The target is 8-oxo-dGTP diphosphatase from Acholeplasmatales.

Target sequence: MEFIYTLAFIKRNNEILMMNRLKQPWKGMWNGIGGKRHRNETPLDCILREIKEETGININLDQIKDKGLCTWNKDFTAQDSGLHLFLVNLDNDFTYQTPVATDEGIIEWKSIEWLVDKDNLGVSYNIPYFLENVCFNEKRYHYHCTFDGNILAKVEVEEI

Starting minibinder sequence: GRQRLVFEAPNPDAPDGRARLTVEFPESIDPRDALAALYQMLAAMLEASDDDDDDDDDGGFSEAQRESIQSYLQQAAAALKDDDALRRLVERQ

Structure prediction before any mutation:
Amino acid sequence: MEFIYTLAFIKRNNEILMMNRLKQPWKGMWNGIGGKRHRNETPLDCILREIKEETGININLDQIKDKGLCTWNKDFTAQDSGLHLFLVNLDNDFTYQTPVATDEGIIEWKSIEWLVDKDNLGVSYNIPYFLENVCFNEKRYHYHCTFDGNILAKVEVEEI
Amino acid sequence: GRQRLVFEAPNPDAPDGRARLTVEFPESIDPRDALAALYQMLAAMLEASDDDDDDDDDGGFSEAQRESIQSYLQQAAAALKDDDALRRLVERQ
């Protein structure tokens, strides 16, 4: 089943390409690169297009891994209720100069070592666990969210 | 085997004014790792759905749904920084 949203995290050596978004409500939060699928576009086609549009980087198919998906609906079958998650592994010597200012925020390489430093006041504590899991855990997960009306009531996590 | 984290938050749309989120995950996943993954997933959902705050956008969440997600995101962030808070999430199982 293919869902409307895509998101990718882009890794080079021990660095992650981060976008620090300027828009509310999540101003200043770390984010990946992603967006909505066009009609007739697969999730993979979408994320490759979004990465090219936002960063200018061309990704080879052997560089990108499907890391799972998040779905949400009141009954699992609701259409347009999901996000596909990807990891991109670039060559360790890939050249891409940062910082880059864009209309959506600032793009910058951040070392994983810097991001996981407990004394680093510029990152939240979840970054070490997130990056390590996404970058090095080979397993894929499906997060299914069940809303009861407007209330998020349940999340079920399954390995896929 | 499955494990569970339980969140509660004030919510005027809930029958008794408090909503409850249950997160169920395989026993093989460390609760702290599950919490970090949950935080990132909730944040990603909000970012992806909020790039165009338009009611005509079929893929988005309602304002009330976004408030529900935001309340749990704040609790997850706090629990990642505080072992007592994490313990309380697990103890509600």

All structures and binding effects here are computed, not measured, and may be mistaken.

## Variant 1: Positions 61, 65 and 73

The binder's loop residue Phe61 rests on the target's Trp72 and Phe147. In the binder's second helix, Gln65 meets target Phe147 and Asn150, and Leu73 grazes Met29. Would changing Phe61 to Leu, Gln65 to Leu and Leu73 to Trp impair recognition?

Yes, recognition is predicted to suffer, so the starting design remains the parent sequence. No reliable binding arrangement emerges, leaving the cause uncertain, though leucine may fit the aromatic patch less well than phenylalanine.

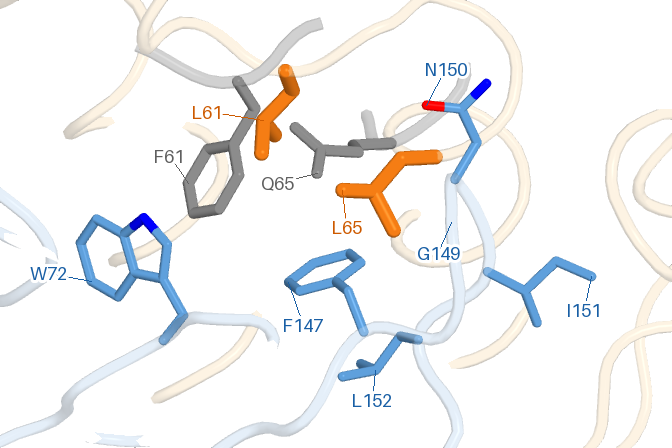
Gln65 to Leu and Phe61 to Leu, overlaid on the parent's pose near target Trp72, Phe147 and Asn150, with old side chains gray, new ones orange and target residues blue. These views use one predicted model apiece and draw its polar contacts as dashes; some don't hold up in repeat predictions, and the text doesn't count them.

## Variant 2: Positions 2, 33 and 73

The binder's first-strand Arg2 hydrogen-bonds to the target's Val157 backbone and forms a salt bridge with Glu158. Asp33, in the first helix, brushes target Tyr129, as Leu73 does Met29. Do Arg2 to Glu, Asp33 to Asn and Leu73 to Ala make it bind better?

No, predicted binding is worse, and the parent stays. Glu2 loses both links, Asn33 only skims the surface, and Ala73 meets target Trp26. Placing a negative charge near target Glu158 plausibly hurts.

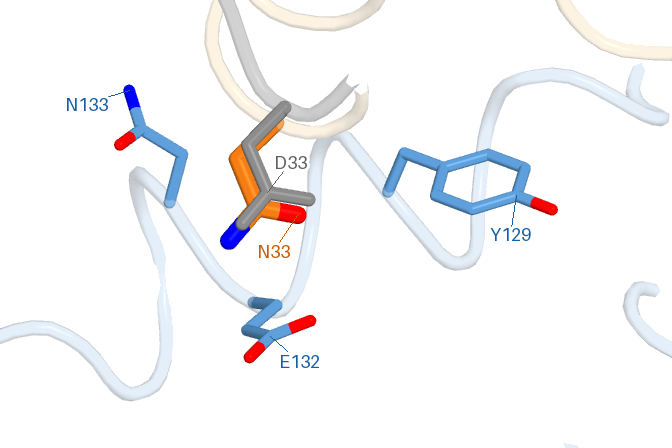
Asp33 to Asn beside target Tyr129, Glu132 and Asn133.

## Variant 3: Positions 39, 65 and 72

The binder's helical Tyr39, Gln65 and Tyr72 lie against the target's Asn126, Phe147/Asn150 and Leu152, respectively. If we introduce Tyr39 to Lys, Gln65 to Met and Tyr72 to Trp, should we expect improvement?

No, expect a decline; the parent is kept. The modelled placement is too uncertain to explain it, although both unsuccessful variants at position 65 remove a polar amide.

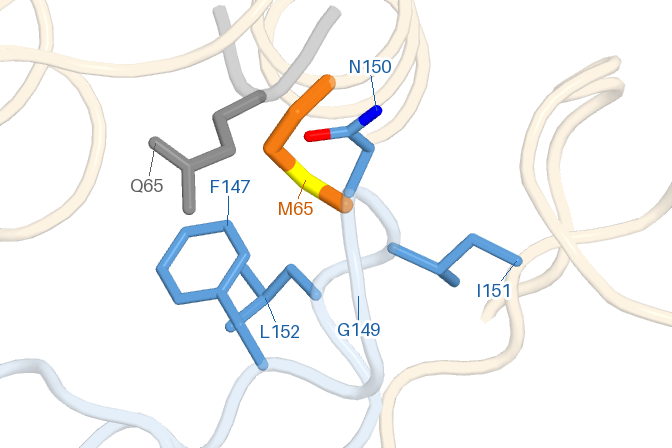
Gln65 to Met, overlaid on the parent's pose near target Phe147 and Asn150.

## Variant 4: Positions 41 and 49

In the binder's first helix, Met41 sits against the target's Cys70, Tyr143 and Cys145, while Ser49 hardly reaches Tyr5. Is binding diminished with Met41 to Leu and Ser49 to Trp?

Yes, predicted binding falls sharply, and both changes are dropped. The complex cannot be modelled dependably. Bulky tryptophan may crowd the interface, but neither change is tested alone.

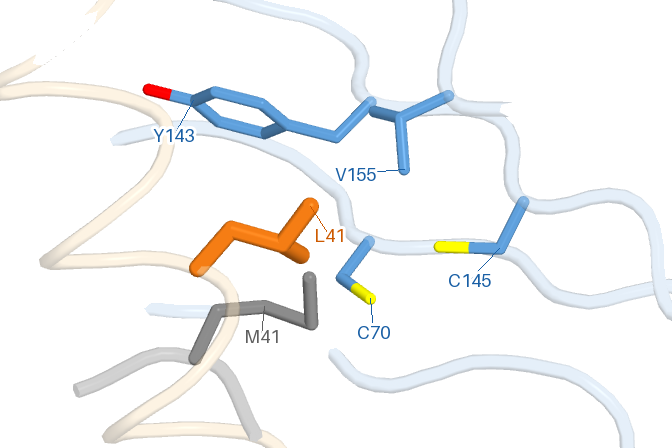
Met41 to Leu beside target Cys70, Tyr143 and Cys145.

## Variant 5: Positions 24 and 68

Glu24, in the binder's second strand, pairs through its backbone with the target's Val155 and Val157. Helical Ser68 hydrogen-bonds to the target's Leu152 backbone. Would Glu24 to Ala and Ser68 to Asn impair recognition?

No, predicted recognition improves, making this the new parent. Ala24 preserves the pairing, which needs no glutamate side chain. Asn68 keeps its hydrogen bond and also reaches target Ile151, so the longer amide may fit more snugly.

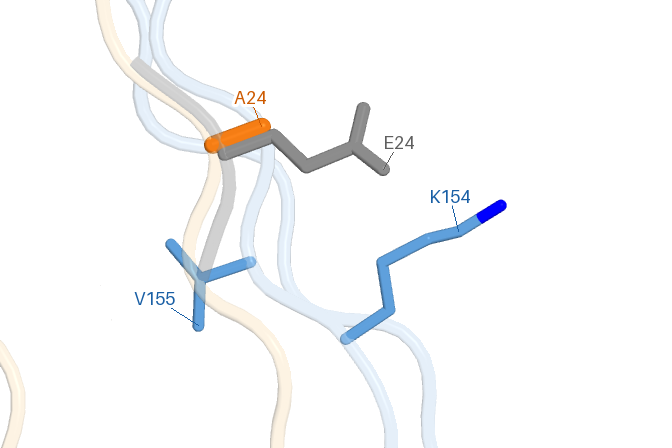
Glu24 to Ala beside target Lys154 and Val155.

## Variant 6: Positions 25, 40 and 43

The binder's strand residue Phe25 touches the target's Val157. In the first helix, Gln40 hydrogen-bonds to target Asn31 and meets Phe130, while Ala43 contacts Trp26. Do Phe25 to Met, Gln40 to Ala and Ala43 to Gln strengthen binding?

Yes, predicted binding goes up, and all three carry forward. Met25 retains its contact, Ala40 has no lasting partner, and Gln43 grazes target Lys27. These contacts do not explain the gain, but the binder shifts, newly linking its Asp13 to target Asn150 and its Asp51 to target Arg21.

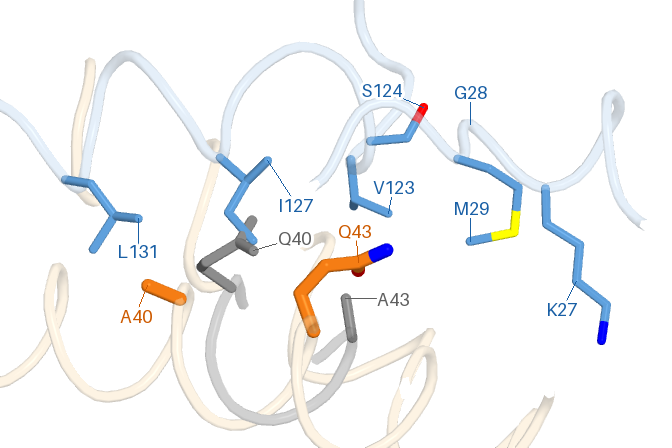
Gln40 to Ala and Ala43 to Gln near target Lys27, Met29 and Ile127.

## Variant 7: Positions 38, 40 and 48

Along the binder's first helix, Leu38 contacts the target's Val155, Ala40 has no regular partner, and Ala48 touches Tyr5. With Leu38 to Ile, Ala40 to Phe and Ala48 to Met, should we expect improvement?

Yes, improvement is expected, and this becomes the parent. Ile38 adds target Tyr143. Phe40 nestles among target Leu7, Phe9, Asn126, Ile127 and Phe130, while Met48 spans Tyr5, Pro25, Trp26, Gly35 and Leu83. The larger hydrophobic side chains probably fill space that alanine leaves empty.

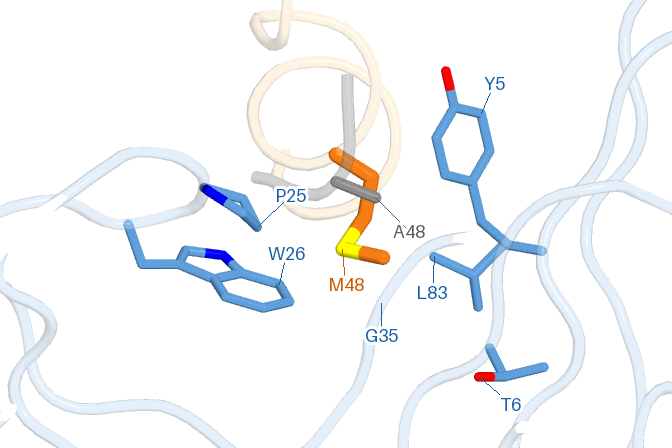
Ala48 to Met among target Tyr5, Pro25, Trp26, Gly35 and Leu83.

## Variant 8: Positions 26 and 29

Pro26, on the binder's second strand, rests on the target's Val157, and loop residue Ile29 on target Tyr141. Is binding diminished with Pro26 to Ala and Ile29 to Lys?

Yes, greatly, in the prediction; the parent stands. Ala26 gains a backbone hydrogen bond to target Val157, but Lys29 leaves Tyr141 and the binder shifts. Losing proline's rigidity or isoleucine's nonpolar contact could be responsible.

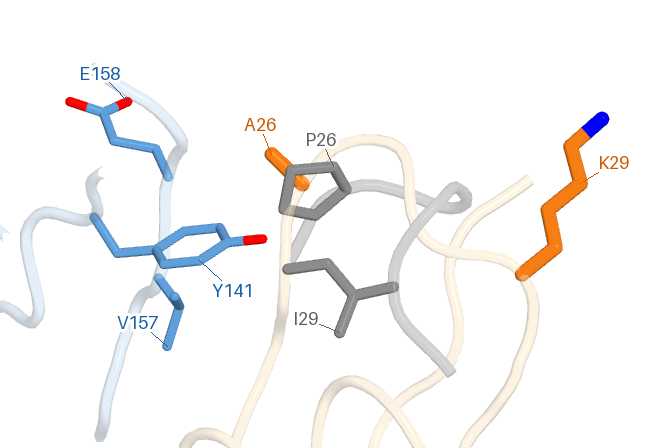
Pro26 to Ala and Ile29 to Lys near target Tyr141, Val157 and Glu158.

## Variant 9: Positions 26, 62 and 68

The binder's Pro26 contacts the target's Val157, its loop residue Ser62 hydrogen-bonds to Asn150, and its Asn68 engages Ile151 and the Leu152 backbone. Would Pro26 to Val, Ser62 to Thr and Asn68 to Tyr impair recognition?

Yes, severe impairment is predicted, so none is kept. Thr62 retains its bond, but Val26 only brushes the target, and Tyr68 touches Ile151 without bonding to Leu152. Both losses may loosen the hold on this target strand.

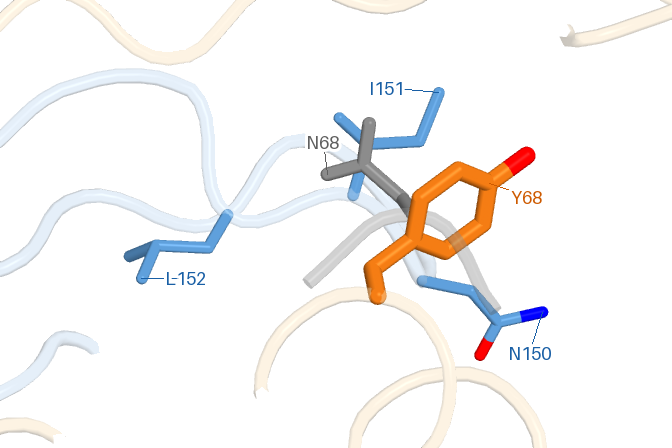
Asn68 to Tyr beside target Asn150, Ile151 and Leu152.

## Variant 10: Positions 68 and 69

Beside Asn68, which holds the target's Ile151 and Leu152, the binder's Ile69 leans on target Phe147 and Leu152. Do Asn68 to Ser and Ile69 to Leu make it bind better?

No, predicted binding is much worse, and the parent is unchanged. Ser68 disengages, and Leu69 keeps only target Leu152. Serine does form the hydrogen bond in the starting design, so its loss here may reflect the altered neighbors.

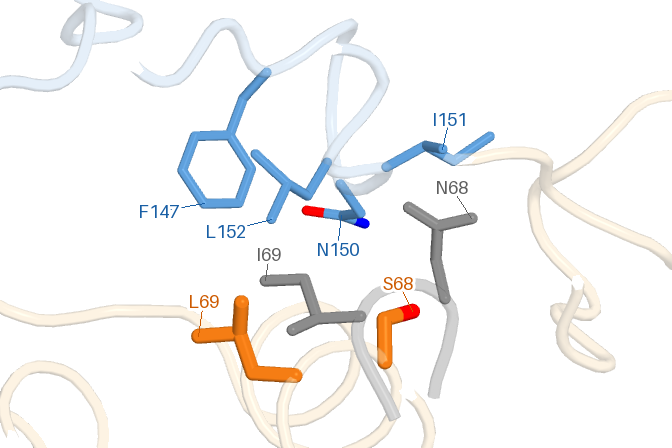
Ile69 to Leu and Asn68 to Ser near target Phe147, Ile151 and Leu152.

## Variant 11: Positions 39 and 41

In the binder's first helix, Tyr39 touches the target's Asn126, and Met41 now meets Cys70, Leu85 and Tyr143. If we introduce Tyr39 to His and Met41 to Leu, should the binder improve?

Yes, improvement is expected, giving a new parent. His39 adds a hydrogen bond to target Asn126, which may help, and Leu41 keeps methionine's partners. Leucine evidently can fit here, suggesting that variant 4 suffers from Trp49 or its different background.

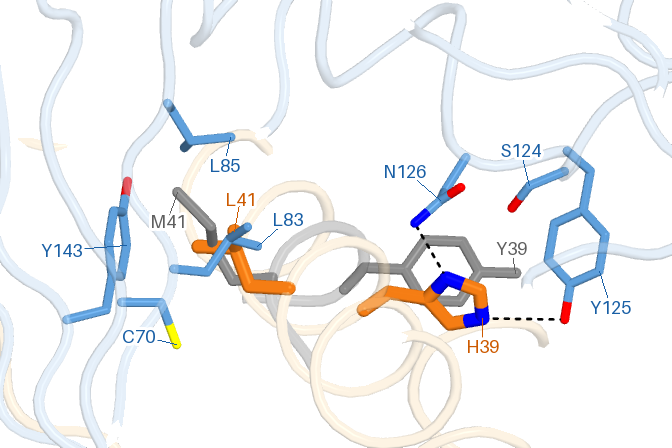
Met41 to Leu and Tyr39 to His near target Cys70, Leu85, Asn126 and Tyr143.

## Variant 12: Positions 22 and 23

In the binder's second strand, Thr22 pairs backbone to backbone with the target's Ala153 and Val155, and Val23 contacts Val155. Is binding diminished with Thr22 to Tyr and Val23 to His?

Yes, the predicted loss is large, and the parent remains. His23 bonds to the target's Val155 backbone, but Tyr22 loses the pairing. Threonine and valine are beta-branched and favor strands, so replacing both may disturb the shared sheet.

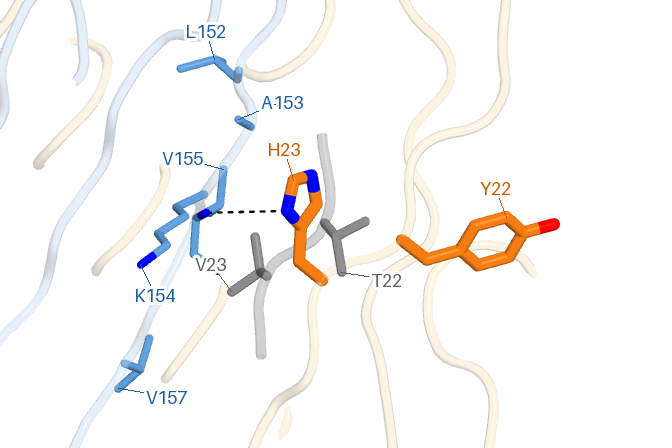
Val23 to His and Thr22 to Tyr along target Leu152 through Val155 and Val157.

## Variant 13: Positions 2, 41 and 80

The binder's Arg2 holds the target's Val157 and Glu158, Leu41 meets Cys70, Leu85 and Tyr143, and second-helix Leu80 contacts Tyr129, including through a backbone hydrogen bond. Would Arg2 to Gln, Leu41 to Met and Leu80 to Met impair recognition?

Yes, predicted recognition weakens, and these changes are discarded. Gln2 detaches, Met41 loses target Leu85, and Met80 gains target Asn126 but loses its hydrogen bond. As in variant 2, arginine's missing links are a likely contributor.

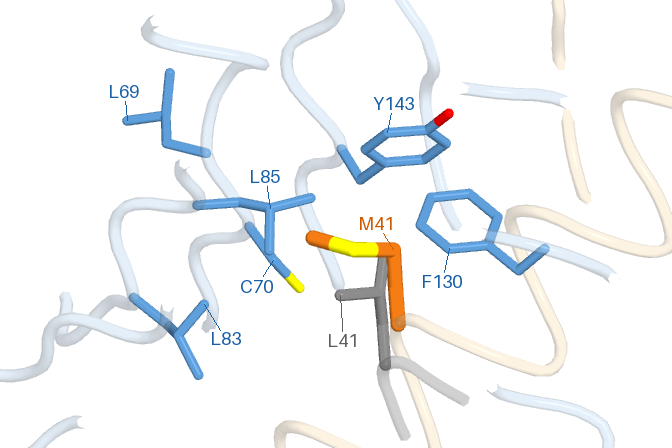
Leu41 to Met near target Cys70, Leu85 and Tyr143.

## Variant 14: Positions 13, 29 and 47

In the binder's loops, Asp13 hydrogen-bonds to the target's Asn150, and Ile29 touches Tyr141. Helical Glu47 lies against target Pro25 and Trp26, bonding to the latter's backbone. Do Asp13 to Leu, Ile29 to Val and Glu47 to Arg strengthen binding?

No, predicted binding stays about the same, so the parent is retained. Leu13 lets go, while Val29 and Arg47 preserve the packing. The lost hydrogen bonds may matter little, or a new salt bridge from binder Asp52 to target Lys36 may compensate.

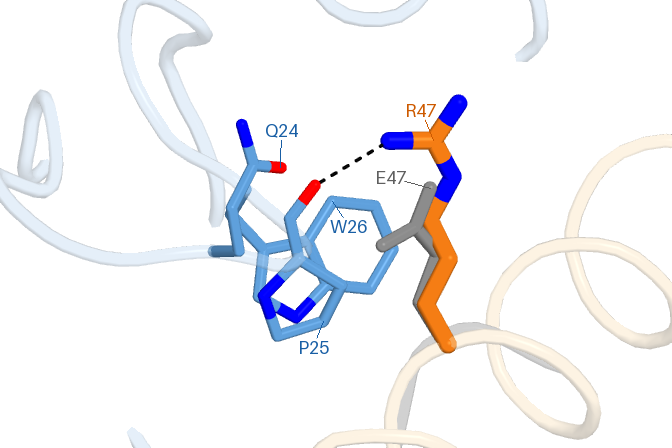
Glu47 to Arg beside target Gln24, Pro25 and Trp26.

## Variant 15: Positions 5, 64 and 76

The binder's first-strand Leu5 and second-helix Ala76 make no consistent target contact, while Ala64 touches the target's Asn150. With Leu5 to Ile, Ala64 to Ser and Ala76 to Met, should we expect improvement?

Yes, improvement is expected, and the changes are kept. Ser64 still touches target Asn150, Ile5 and Met76 stay clear, and binder His39 loses its hydrogen bond. The contacts leave the gain unexplained; better packing within the binder is one possibility.

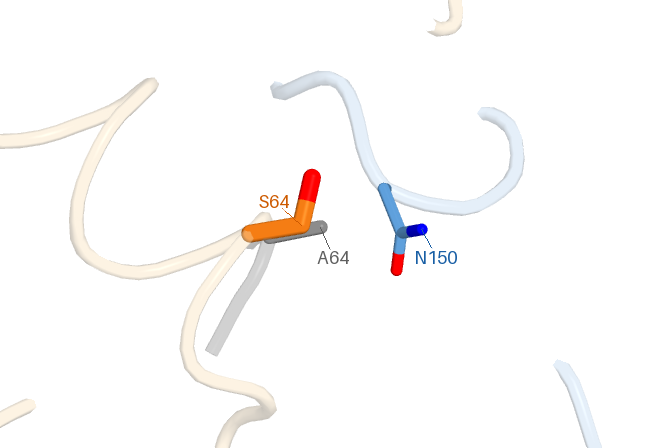
Ala64 to Ser beside target Asn150.

## What the predictions favor

Variant 15 is the best design overall, predicted to bind far better than the start, with a confidently modelled interface.

Final sequence: GRQRIVFEAPNPDAPDGRARLTVAMPESIDPRDALAAIHFLLQAMLEMSDDDDDDDDDGGFSESQRENIQSYLQQMAAALKDDDALRRLVERQ

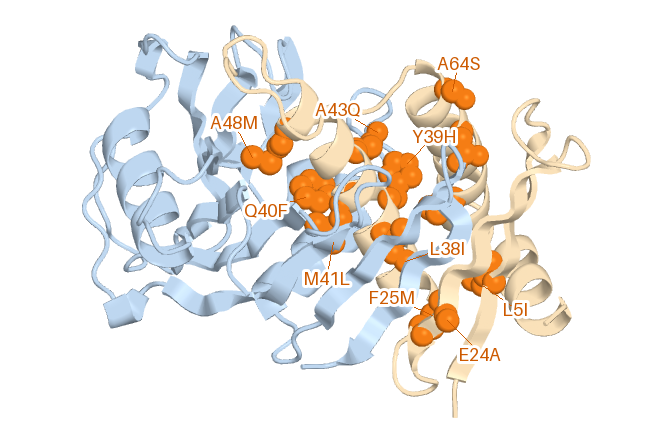
The final complex, with the target pale blue, the binder pale orange and side chains that differ from the start as orange spheres.

Since changes come in groups, individual preferences are inferences. The predictions favor a binder strand that pairs, through positions 22 and 24, with the target's Ala153, Val155 and Val157, supported by Thr22, Val23, Pro26 and Arg2.

On the binder's first helix, they favor hydrophobic side chains: Phe40 in the pocket around target Phe9 and Phe130, Met48 near target Tyr5 and Trp26, and Ile38 and Leu41 against target Tyr143. Further along, binder Phe61 and Ile69 cover target Phe147, while the amides of Gln65 and Asn68 suit the exposed backbone at target Gly149 and Leu152.

They argue against replacing Arg2 or Pro26, disrupting the strand pairing, putting a charge at binder position 29, removing the amide at 65, or placing bulky aromatics at 49 or 68.